Researcher: The surface this nanobody covers is a short stretch of strand, with flanking helices and loops, on bacterial V-type ATP synthase subunit F.

The target sequence is: MPKIAIIADKQTCLPFSGIGIDAVICQTSGETGRVLRKLSEEGYEVIFVSESLAANCLEVIEEISEQKTSLTITIVPDFSREFSRVAEQRLRNLIKKAVGMELPE

The starting binder is: QVQLQESGGGLVQAGGSLRLSCTTSGFTSDLFPMSWFRQAPGEEREFVGEISGDGDSTRYADSVKGRFTISRDNAKNTFYLQMNSLKTEDTAVYYCARSQAAFGPPEGEEYYDPWGQGTQVTVSS

Folding the sequences together gives this model.
Amino acid sequence: MPKIAIIADKQTCLPFSGIGIDAVICQTSGETGRVLRKLSEEGYEVIFVSESLAANCLEVIEEISEQKTSLTITIVPDFSREFSRVAEQRLRNLIKKAVGMELPE
Amino acid sequence: QVQLQESGGGLVQAGGSLRLSCTTSGFTSDLFPMSWFRQAPGEEREFVGEISGDGDSTRYADSVKGRFTISRDNAKNTFYLQMNSLKTEDTAVYYCARSQAAFGPPEGEEYYDPWGQGTQVTVSS
Repeated sequence: MPKIAIIADKQTCLPFSGIGIDAVICQTSGETGRVLRKLSEEGYEVIFVSESLAANCLEVIEEISEQKTSLTITIVPDFSREFSRVAEQRLRNLIKKAVGMELPE
Repeated sequence: QVQLQESGGGLVQAGGSLRLSCTTSGFTSDLFPMSWFRQAPGEEREFVGEISGDGDSTRYADSVKGRFTISRDNAKNTFYLQMNSLKTEDTAVYYCARSQAAFGPPEGEEYYDPWGQGTQVTVSS
């Protein structure tokens, strides 16, 4: 399984606990930028970042993407306000498409 | 996948000392804080203490402050709980767990993944 992280708020991260993805809870874009820089040195192949957290760290995302060609950073929709099966399934489908494998339930 | 395994539990007399270990596999990041929890029979699981990913800060439950010390050796992928001046009230299954919160303390057990299987500590009087 490729080394995968998701950076998001707690509600978005919760469904990904225990399935082989490193869920990292952040509350601000400043925290998100620092987490991205740290993870970029640790052999991740794909990092997903929720849209609300990515909004004020796009320059960091672009910088890392140019420097680390083996790492893909993908911005995904927020599902932070009300968790739904549809939103979770959509996010799971985006991850599955990006990494080419089925996620465990 | 990241896995945690506790060891070092056993039977010890009150006033004694014991050192627990938690060995990690599958993660290399010092981003994640690591915590010890414990659960006595018939009780809810309770927080014992936590060490930051870089090892620079620790925090402890009031019931163990001054008696327990957490440390980590990132080169060995291991973190430790040194328990001194043990009391019969410290009898429990001890669990290690990785925090998902990058900064600041998490607000509940659902923010830890993964968990170890636990190791029994029994303090006899």

How do they meet?

Modeller: The structures and outcomes here all come from computational predictions judged at the interface, and none is measured. Numbering is sequential along each chain, with no antibody scheme. In the binder's CDR3, Gln100 pairs backbones with target Ile25, and Arg98 forms a salt bridge with target Asp22. In CDR1, Leu31 and Phe32 rest on target Val24, while Ser29 and Asp30 reach target Glu42 and Lys38, respectively.

Researcher: What does S57I do, in CDR2?

Modeller: Predicted binding is about the same. Neither serine nor isoleucine keeps a hold on the target here. The starting design remains the incumbent, the best so far, on which each new design is built.

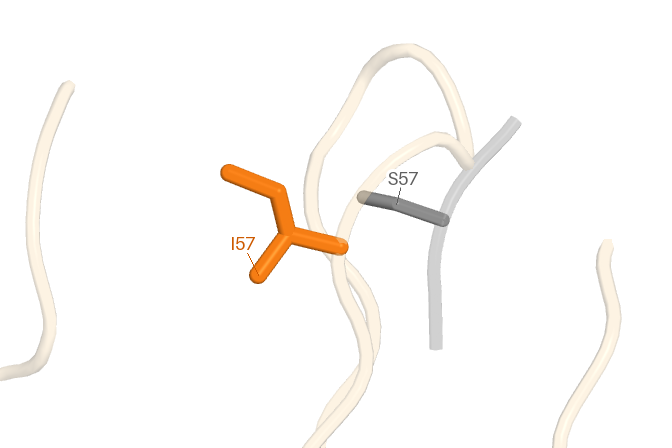
S57I has no target residue near enough to draw; close-ups show old side chains in gray, new ones in orange and target residues in blue. In every panel, a dashed line is a polar contact in that particular model; the text follows the consensus of the predictions, so the two can differ.

Researcher: And R98H, in CDR3?

Modeller: It is predicted to bind far worse. Arg98 pairs with target Asp22, whereas the histidine design cannot be placed reliably on the target. A shorter, mostly neutral side chain may serve that acidic spot poorly, or may support the loop differently.

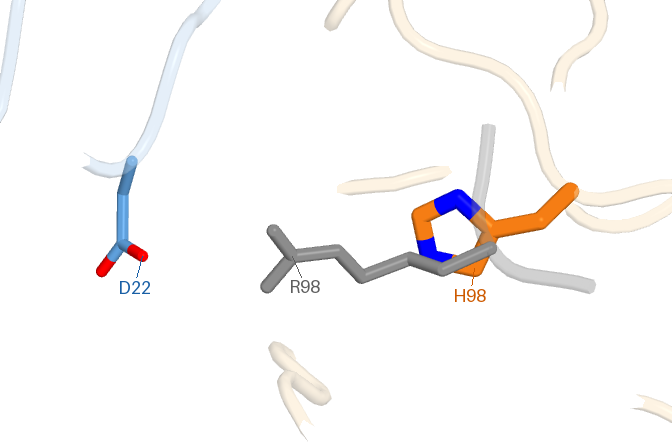
R98H is shown with target Asp22.

Researcher: How does L31I fare, in CDR1?

Modeller: The swap is predicted to boost binding, and this design becomes the incumbent. Leucine lies against target Val24 and Val35, isoleucine against Val35 only. Binder Phe103 gains target Cys26, and binder Gln100 loses a hydrogen bond to target Ser17. Branching nearer the backbone may seat the loop better.

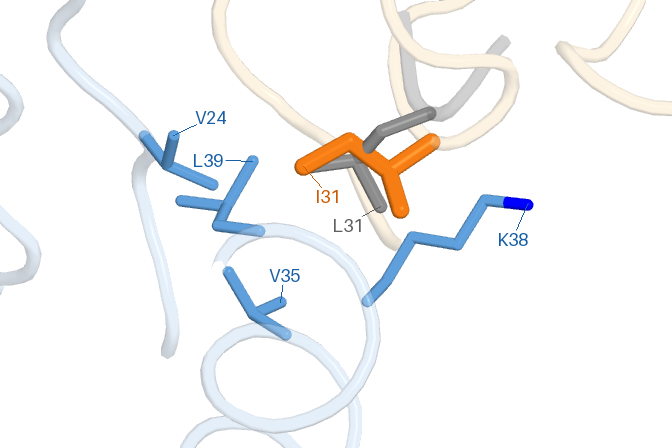
L31I is shown with target Val24, Val35, Lys38 and Leu39.

Researcher: What about Q100L with D113H, both in CDR3?

Modeller: Together they are computed to be roughly neutral, so neither is kept. Leu100 retains glutamine's backbone bond and packing with target Ile25 but leaves target Ala23. His113 still leans on target Ser17, without aspartate's hydrogen bond to the target's Gly18 backbone.

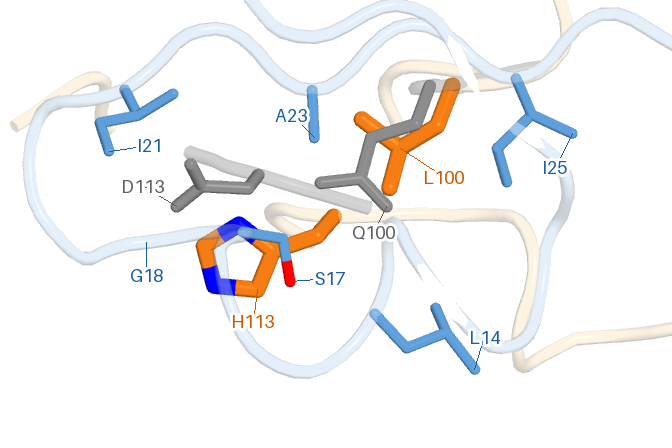
Q100L and D113H are shown with target Ser17, Gly18, Ala23 and Ile25.

Researcher: And D30S in CDR1 with A101R in CDR3?

Modeller: This is a better predicted binder and the new incumbent. Ser30 trades a salt bridge with target Lys38 for hydrogen bonds to target Lys38 and Glu42. Where Ala101 only grazes target Ile25, arginine packs against and hydrogen-bonds to target Gln27 and forms a salt bridge with target Glu31. A neutral hydroxyl plausibly suits a spot of mixed charge, and a long cation an acidic one, but the credit cannot be divided.

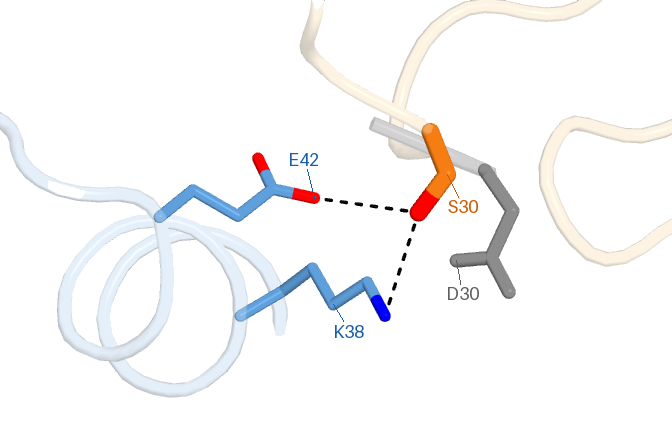
D30S is shown with target Lys38 and Glu42.

Researcher: What comes of T28D, in CDR1?

Modeller: It is predicted to diminish binding sharply. Thr28 has no stable contact in the incumbent, and aspartate merely brushes target Lys3. Binder Gln100 also loses its hydrogen bond to the target's Ala23 backbone. These small shifts do not explain so large a drop.

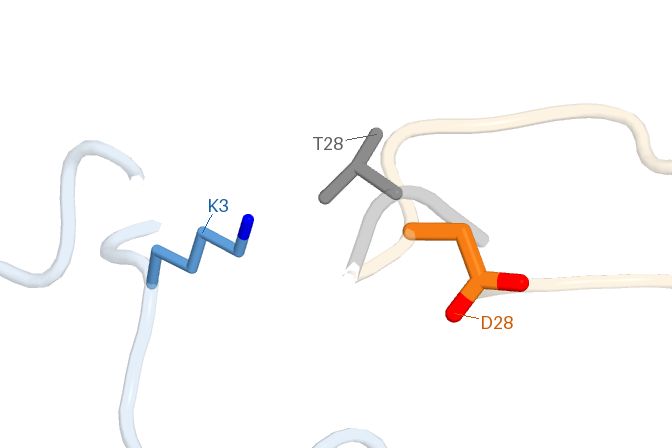
T28D is shown with target Lys3.

Researcher: How about F32Y with Q100R?

Modeller: That design is a far poorer predicted binder. In the incumbent, Phe32 covers target Asp22 and Val24, while Gln100 hydrogen-bonds to target Ser17, Ala23 and Ile25. The variant has no trustworthy placement, so its contacts are unknown. Arginine may be too long or too charged to lie along the strand, though it is not isolated here.

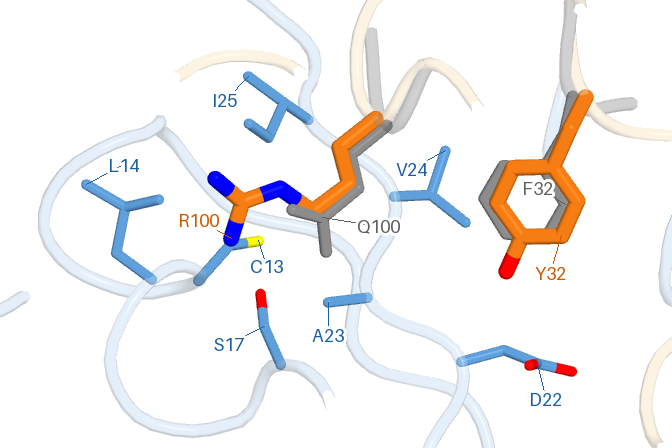
Q100R and F32Y are laid onto the earlier design's pose, with target Leu14, Ser17 and Asp22 through Ile25.

Researcher: And D113L?

Modeller: Predicted binding hardly moves, and the incumbent stays. Leucine keeps aspartate's contact with target Ser17 but cannot bond to the target's Gly18 backbone. Binder Arg98 also loses its salt bridge to target Asp22, which suggests that this bridge alone does not account for the R98H result.

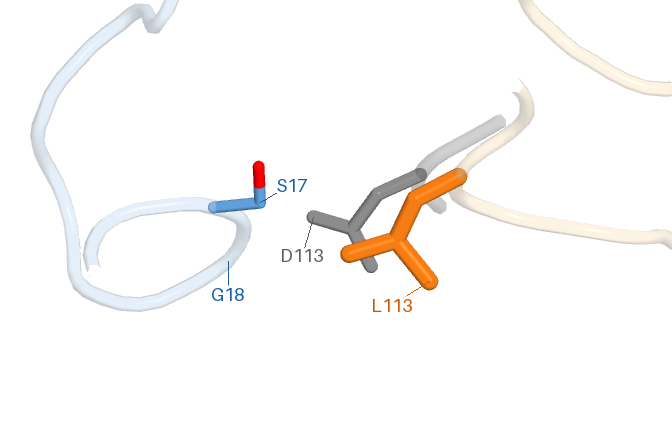
D113L is shown with target Ser17 and Gly18.

Researcher: What do S29G and F32Y do together in CDR1?

Modeller: They are computed to be strongly unfavorable. Gly29 gives up serine's hydrogen bond to target Glu42. Tyr32 stays on target Val24 but exchanges target Asp22 for Ala23, bonding to its backbone. Binder Ser30, Arg98 and Gln100 also lose polar contacts. Glycine may loosen the loop, but either swap could contribute.

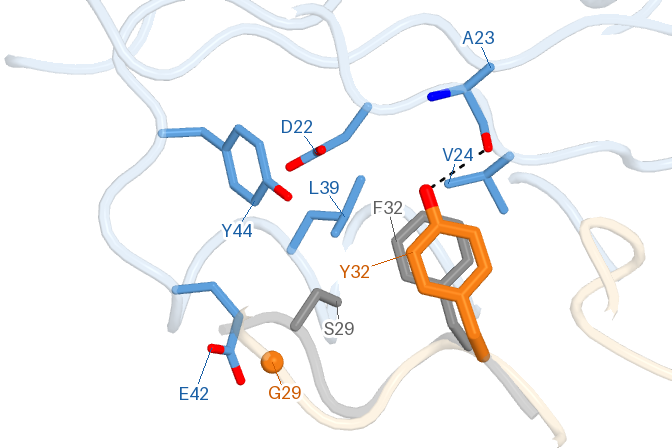
F32Y and S29G are shown with target Asp22, Ala23, Val24 and Glu42.

Researcher: And Q100L with A102P, in CDR3?

Modeller: This design is predicted to bind better and takes over as incumbent. Leu100 drops glutamine's hydrogen bonds to target Ser17 and Ala23 while keeping the backbone pairing and packing with target Ile25. Pro102 loses alanine's backbone bond to that isoleucine and settles against target Val24. Proline may stiffen the loop usefully. The neutral result for Q100L with D113H hints that proline matters, without proving it.

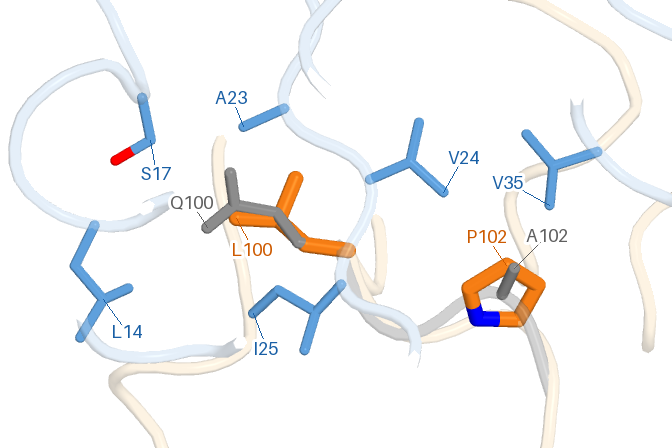
Q100L and A102P are shown with target Ser17, Ala23, Val24 and Ile25.

Researcher: What does I31V do?

Modeller: It is predicted to bind about equally, so Ile31 stays. Both residues touch target Val35 and Lys38, and valine adds target Leu39, while binder Pro102 comes off target Val24. Either beta-branched hydrophobic side chain seems to suit this helix face.

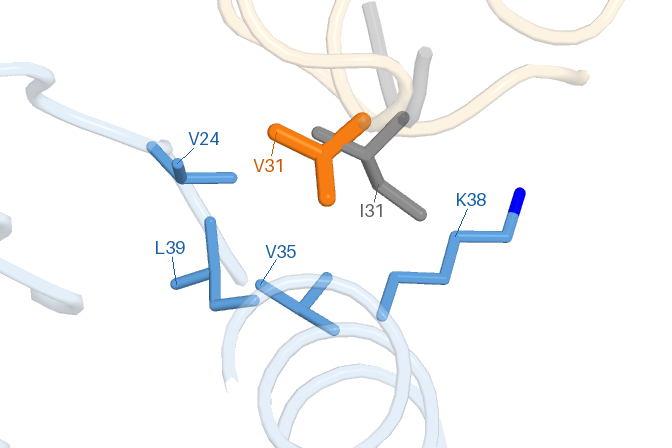
I31V is shown with target Val24, Val35, Lys38 and Leu39.

Researcher: And S52N in CDR2 with P106S in CDR3?

Modeller: The pair is computed to make little difference and is not carried forward. Neither position engages the target consistently, before or after.

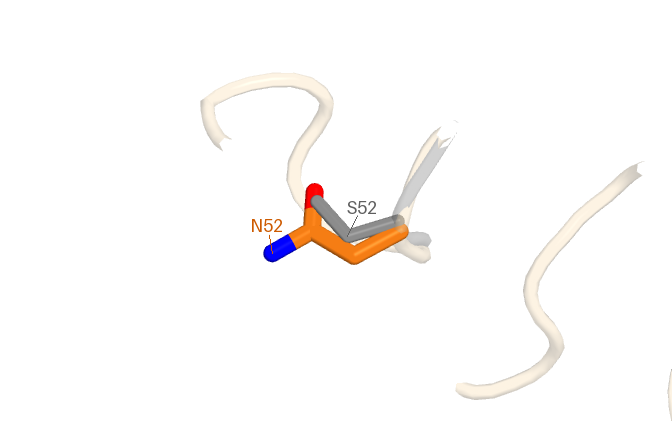
S52N is shown, with no target residue close enough to draw.

Researcher: How do R98K and D113S fare?

Modeller: Predicted binding stays level, leaving the incumbent in place. Lys98 only skims target Asp22, as arginine does by now. Ser113 has faint contact with target Ser17 and Gly18, where aspartate packs and hydrogen-bonds. Position 113 again looks tolerant.

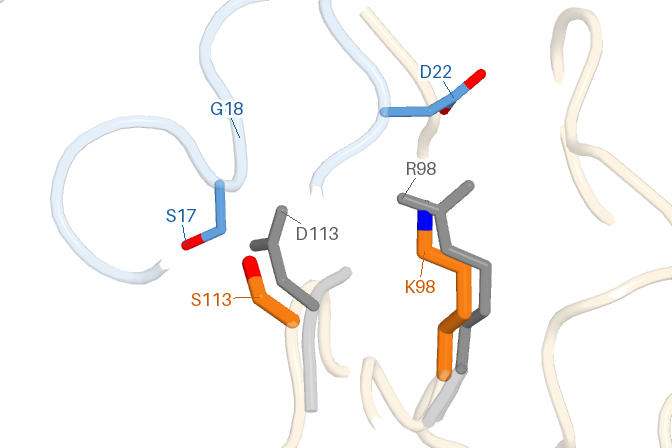
D113S and R98K are shown with target Ser17, Gly18 and Asp22.

Researcher: What about L100H with R101T?

Modeller: They are predicted to diminish binding. His100 preserves leucine's contacts with target Ile25 and adds a hydrogen bond to the target's Ala23 backbone. Thr101 rests on target Ile25, abandoning arginine's packing and hydrogen bond with target Gln27. The cost could come from that shorter reach, from a polar ring at 100, or from both.

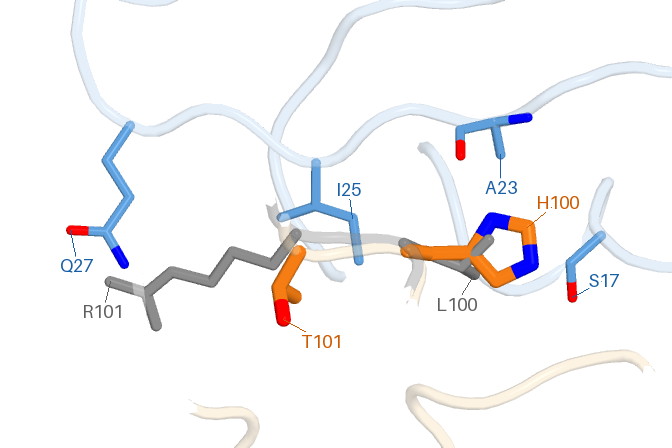
L100H and R101T are shown with target Ser17, Ala23, Ile25 and Gln27.

Researcher: And F32Y by itself?

Modeller: It is a comparable predicted binder, and Phe32 is retained. Both rings cover target Asp22, Ala23 and Val24, and tyrosine adds a bond to the Ala23 backbone for no net gain. That casts suspicion on Q100R and S29G in the earlier pairs, although those designs start from a different incumbent.

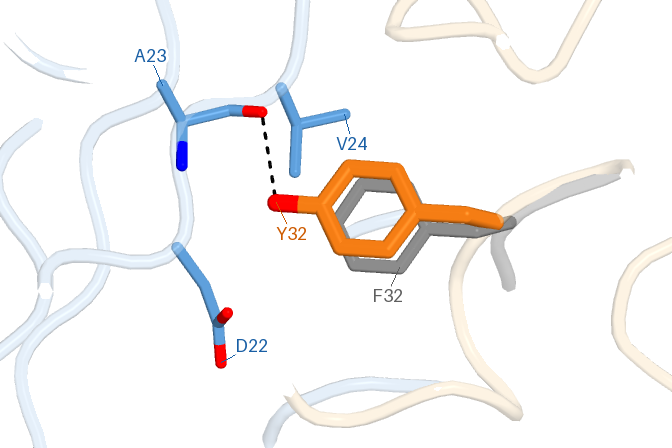
F32Y is shown with target Asp22, Ala23 and Val24.

Researcher: What happens with F32M and, in CDR3, F103R?

Modeller: The design is predicted to bind much worse. In the incumbent, Phe32 lies on the target strand and Phe103 on the target helix at Glu31, Arg34 and Val35. With both rings gone, no dependable complex emerges. Lost aromatic packing is a plausible cause, as is a positive charge near target Arg34.

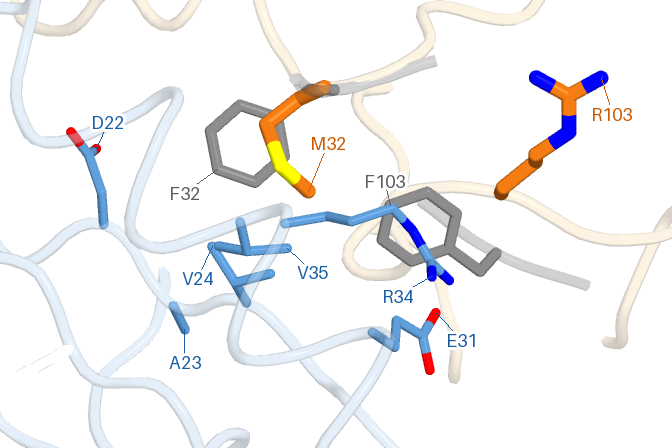
F32M and F103R are shown with target Asp22 through Val24, Glu31, Arg34 and Val35.

Researcher: And R98K with R101L?

Modeller: These are computed to be about neutral, so the incumbent holds. Position 98 stays at the fringe of target Asp22. Leu101 exchanges arginine's contacts with target Gln27 for packing against target Ile25. The Gln27 bond therefore looks dispensable, at least with a sizeable hydrophobic replacement.

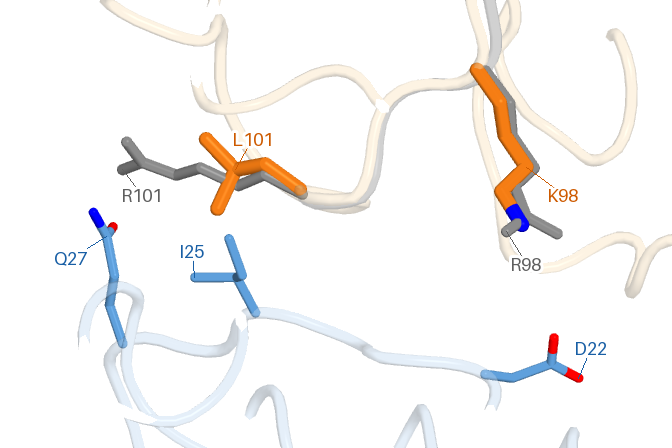
R101L and R98K are shown with target Asp22, Ile25 and Gln27.

Researcher: How about S52N with L100F?

Modeller: That makes a much poorer predicted binder. Position 52 remains out of contact. Phe100 keeps leucine's hold on target Ile25 and spreads onto target Leu14, Ser17 and Ala23, but binder Arg101 loses target Gln27 and binder Phe32 loses target Ala23. Since S52N appears harmless alongside P106S, the likelier cause is a bulky ring displacing its neighbors.

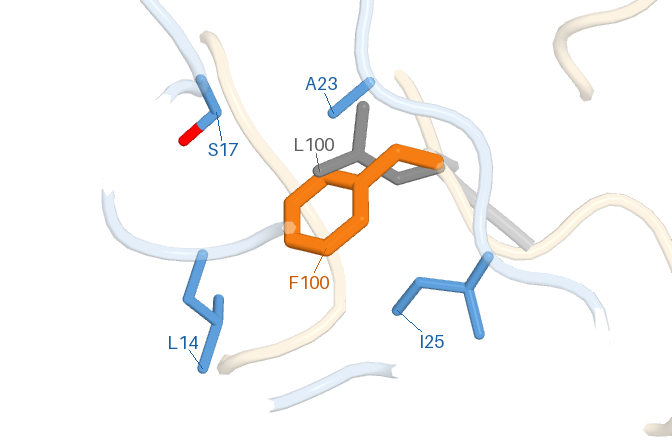
L100F is shown with target Leu14, Ser17, Ala23 and Ile25.

Researcher: What does S29F do?

Modeller: It is computed to be favorable and joins the incumbent. Serine's hydrogen bond to target Glu42 disappears, and phenylalanine finds no lasting partner. Binder Thr28 gains target Lys3 and framework Val2 gains target Gly18, while binder Phe27 and Ser30 lose contacts. The ring may reshape CDR1, but its own contacts do not explain the gain.

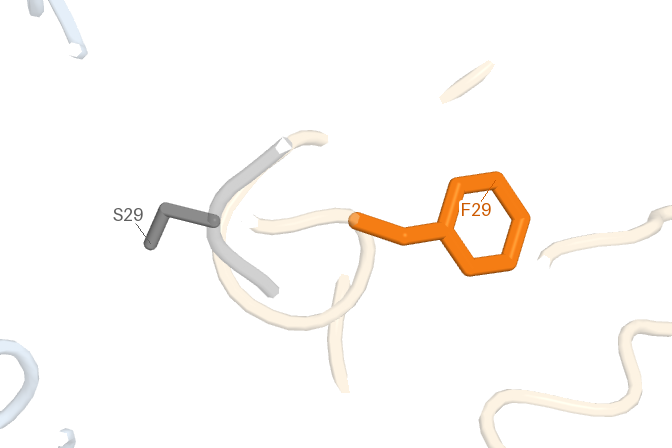
S29F is shown with the old binder laid onto the new pose and no target residue near enough to draw.

Researcher: Which design is best overall?

Modeller: The one carrying S29F, D30S, L31I, Q100L, A101R and A102P. It is predicted to bind far better than the start, with a confidently modelled interface.

Its sequence is: QVQLQESGGGLVQAGGSLRLSCTTSGFTFSIFPMSWFRQAPGEEREFVGEISGDGDSTRYADSVKGRFTISRDNAKNTFYLQMNSLKTEDTAVYYCARSLRPFGPPEGEEYYDPWGQGTQVTVSS

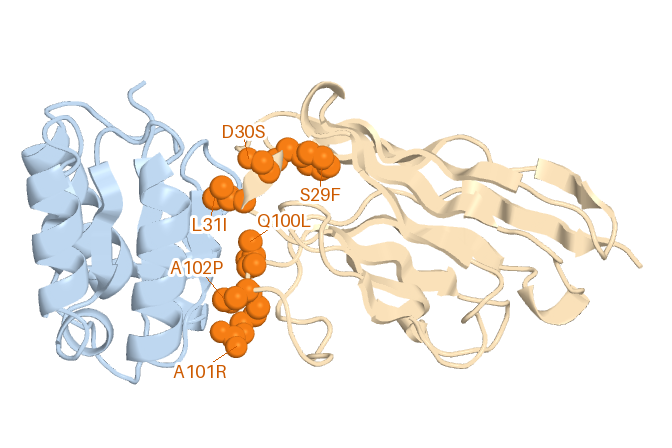
The whole final complex is shown with the target in pale blue, the binder in pale orange and side chains that differ from the start as orange spheres.

Researcher: What does this target want from a binder?

Modeller: The predictions favor covering the target strand from Asp22 to Ile25. Binder position 100 pairs backbones with target Ile25 and does well as leucine alongside Pro102, while designs with arginine, histidine or phenylalanine there all fare worse, each with a companion swap. Binder Arg101 reaches target Gln27 and Glu31, though leucine appears acceptable.

In CDR1, they favor phenylalanine or tyrosine at 32 over the strand, isoleucine or valine at 31 against the helix, and a small polar Ser30, introduced with Arg101, beside target Glu42. Phe29 seems to help indirectly, and Thr28 ends up hydrogen-bonded to target Lys3, Asp22 and Tyr44. In CDR3, position 98 accepts arginine or lysine and 113 is permissive, while the unaltered Glu110 and Tyr111 cover target Lys10.

The predictions argue against aspartate at binder position 28, histidine at 98, probably glycine at 29, and replacing the rings at 32 and 103 with methionine and arginine. Overall they favor side chains that fit along the strand without unseating their neighbors, since an extra contact often brings no predicted gain.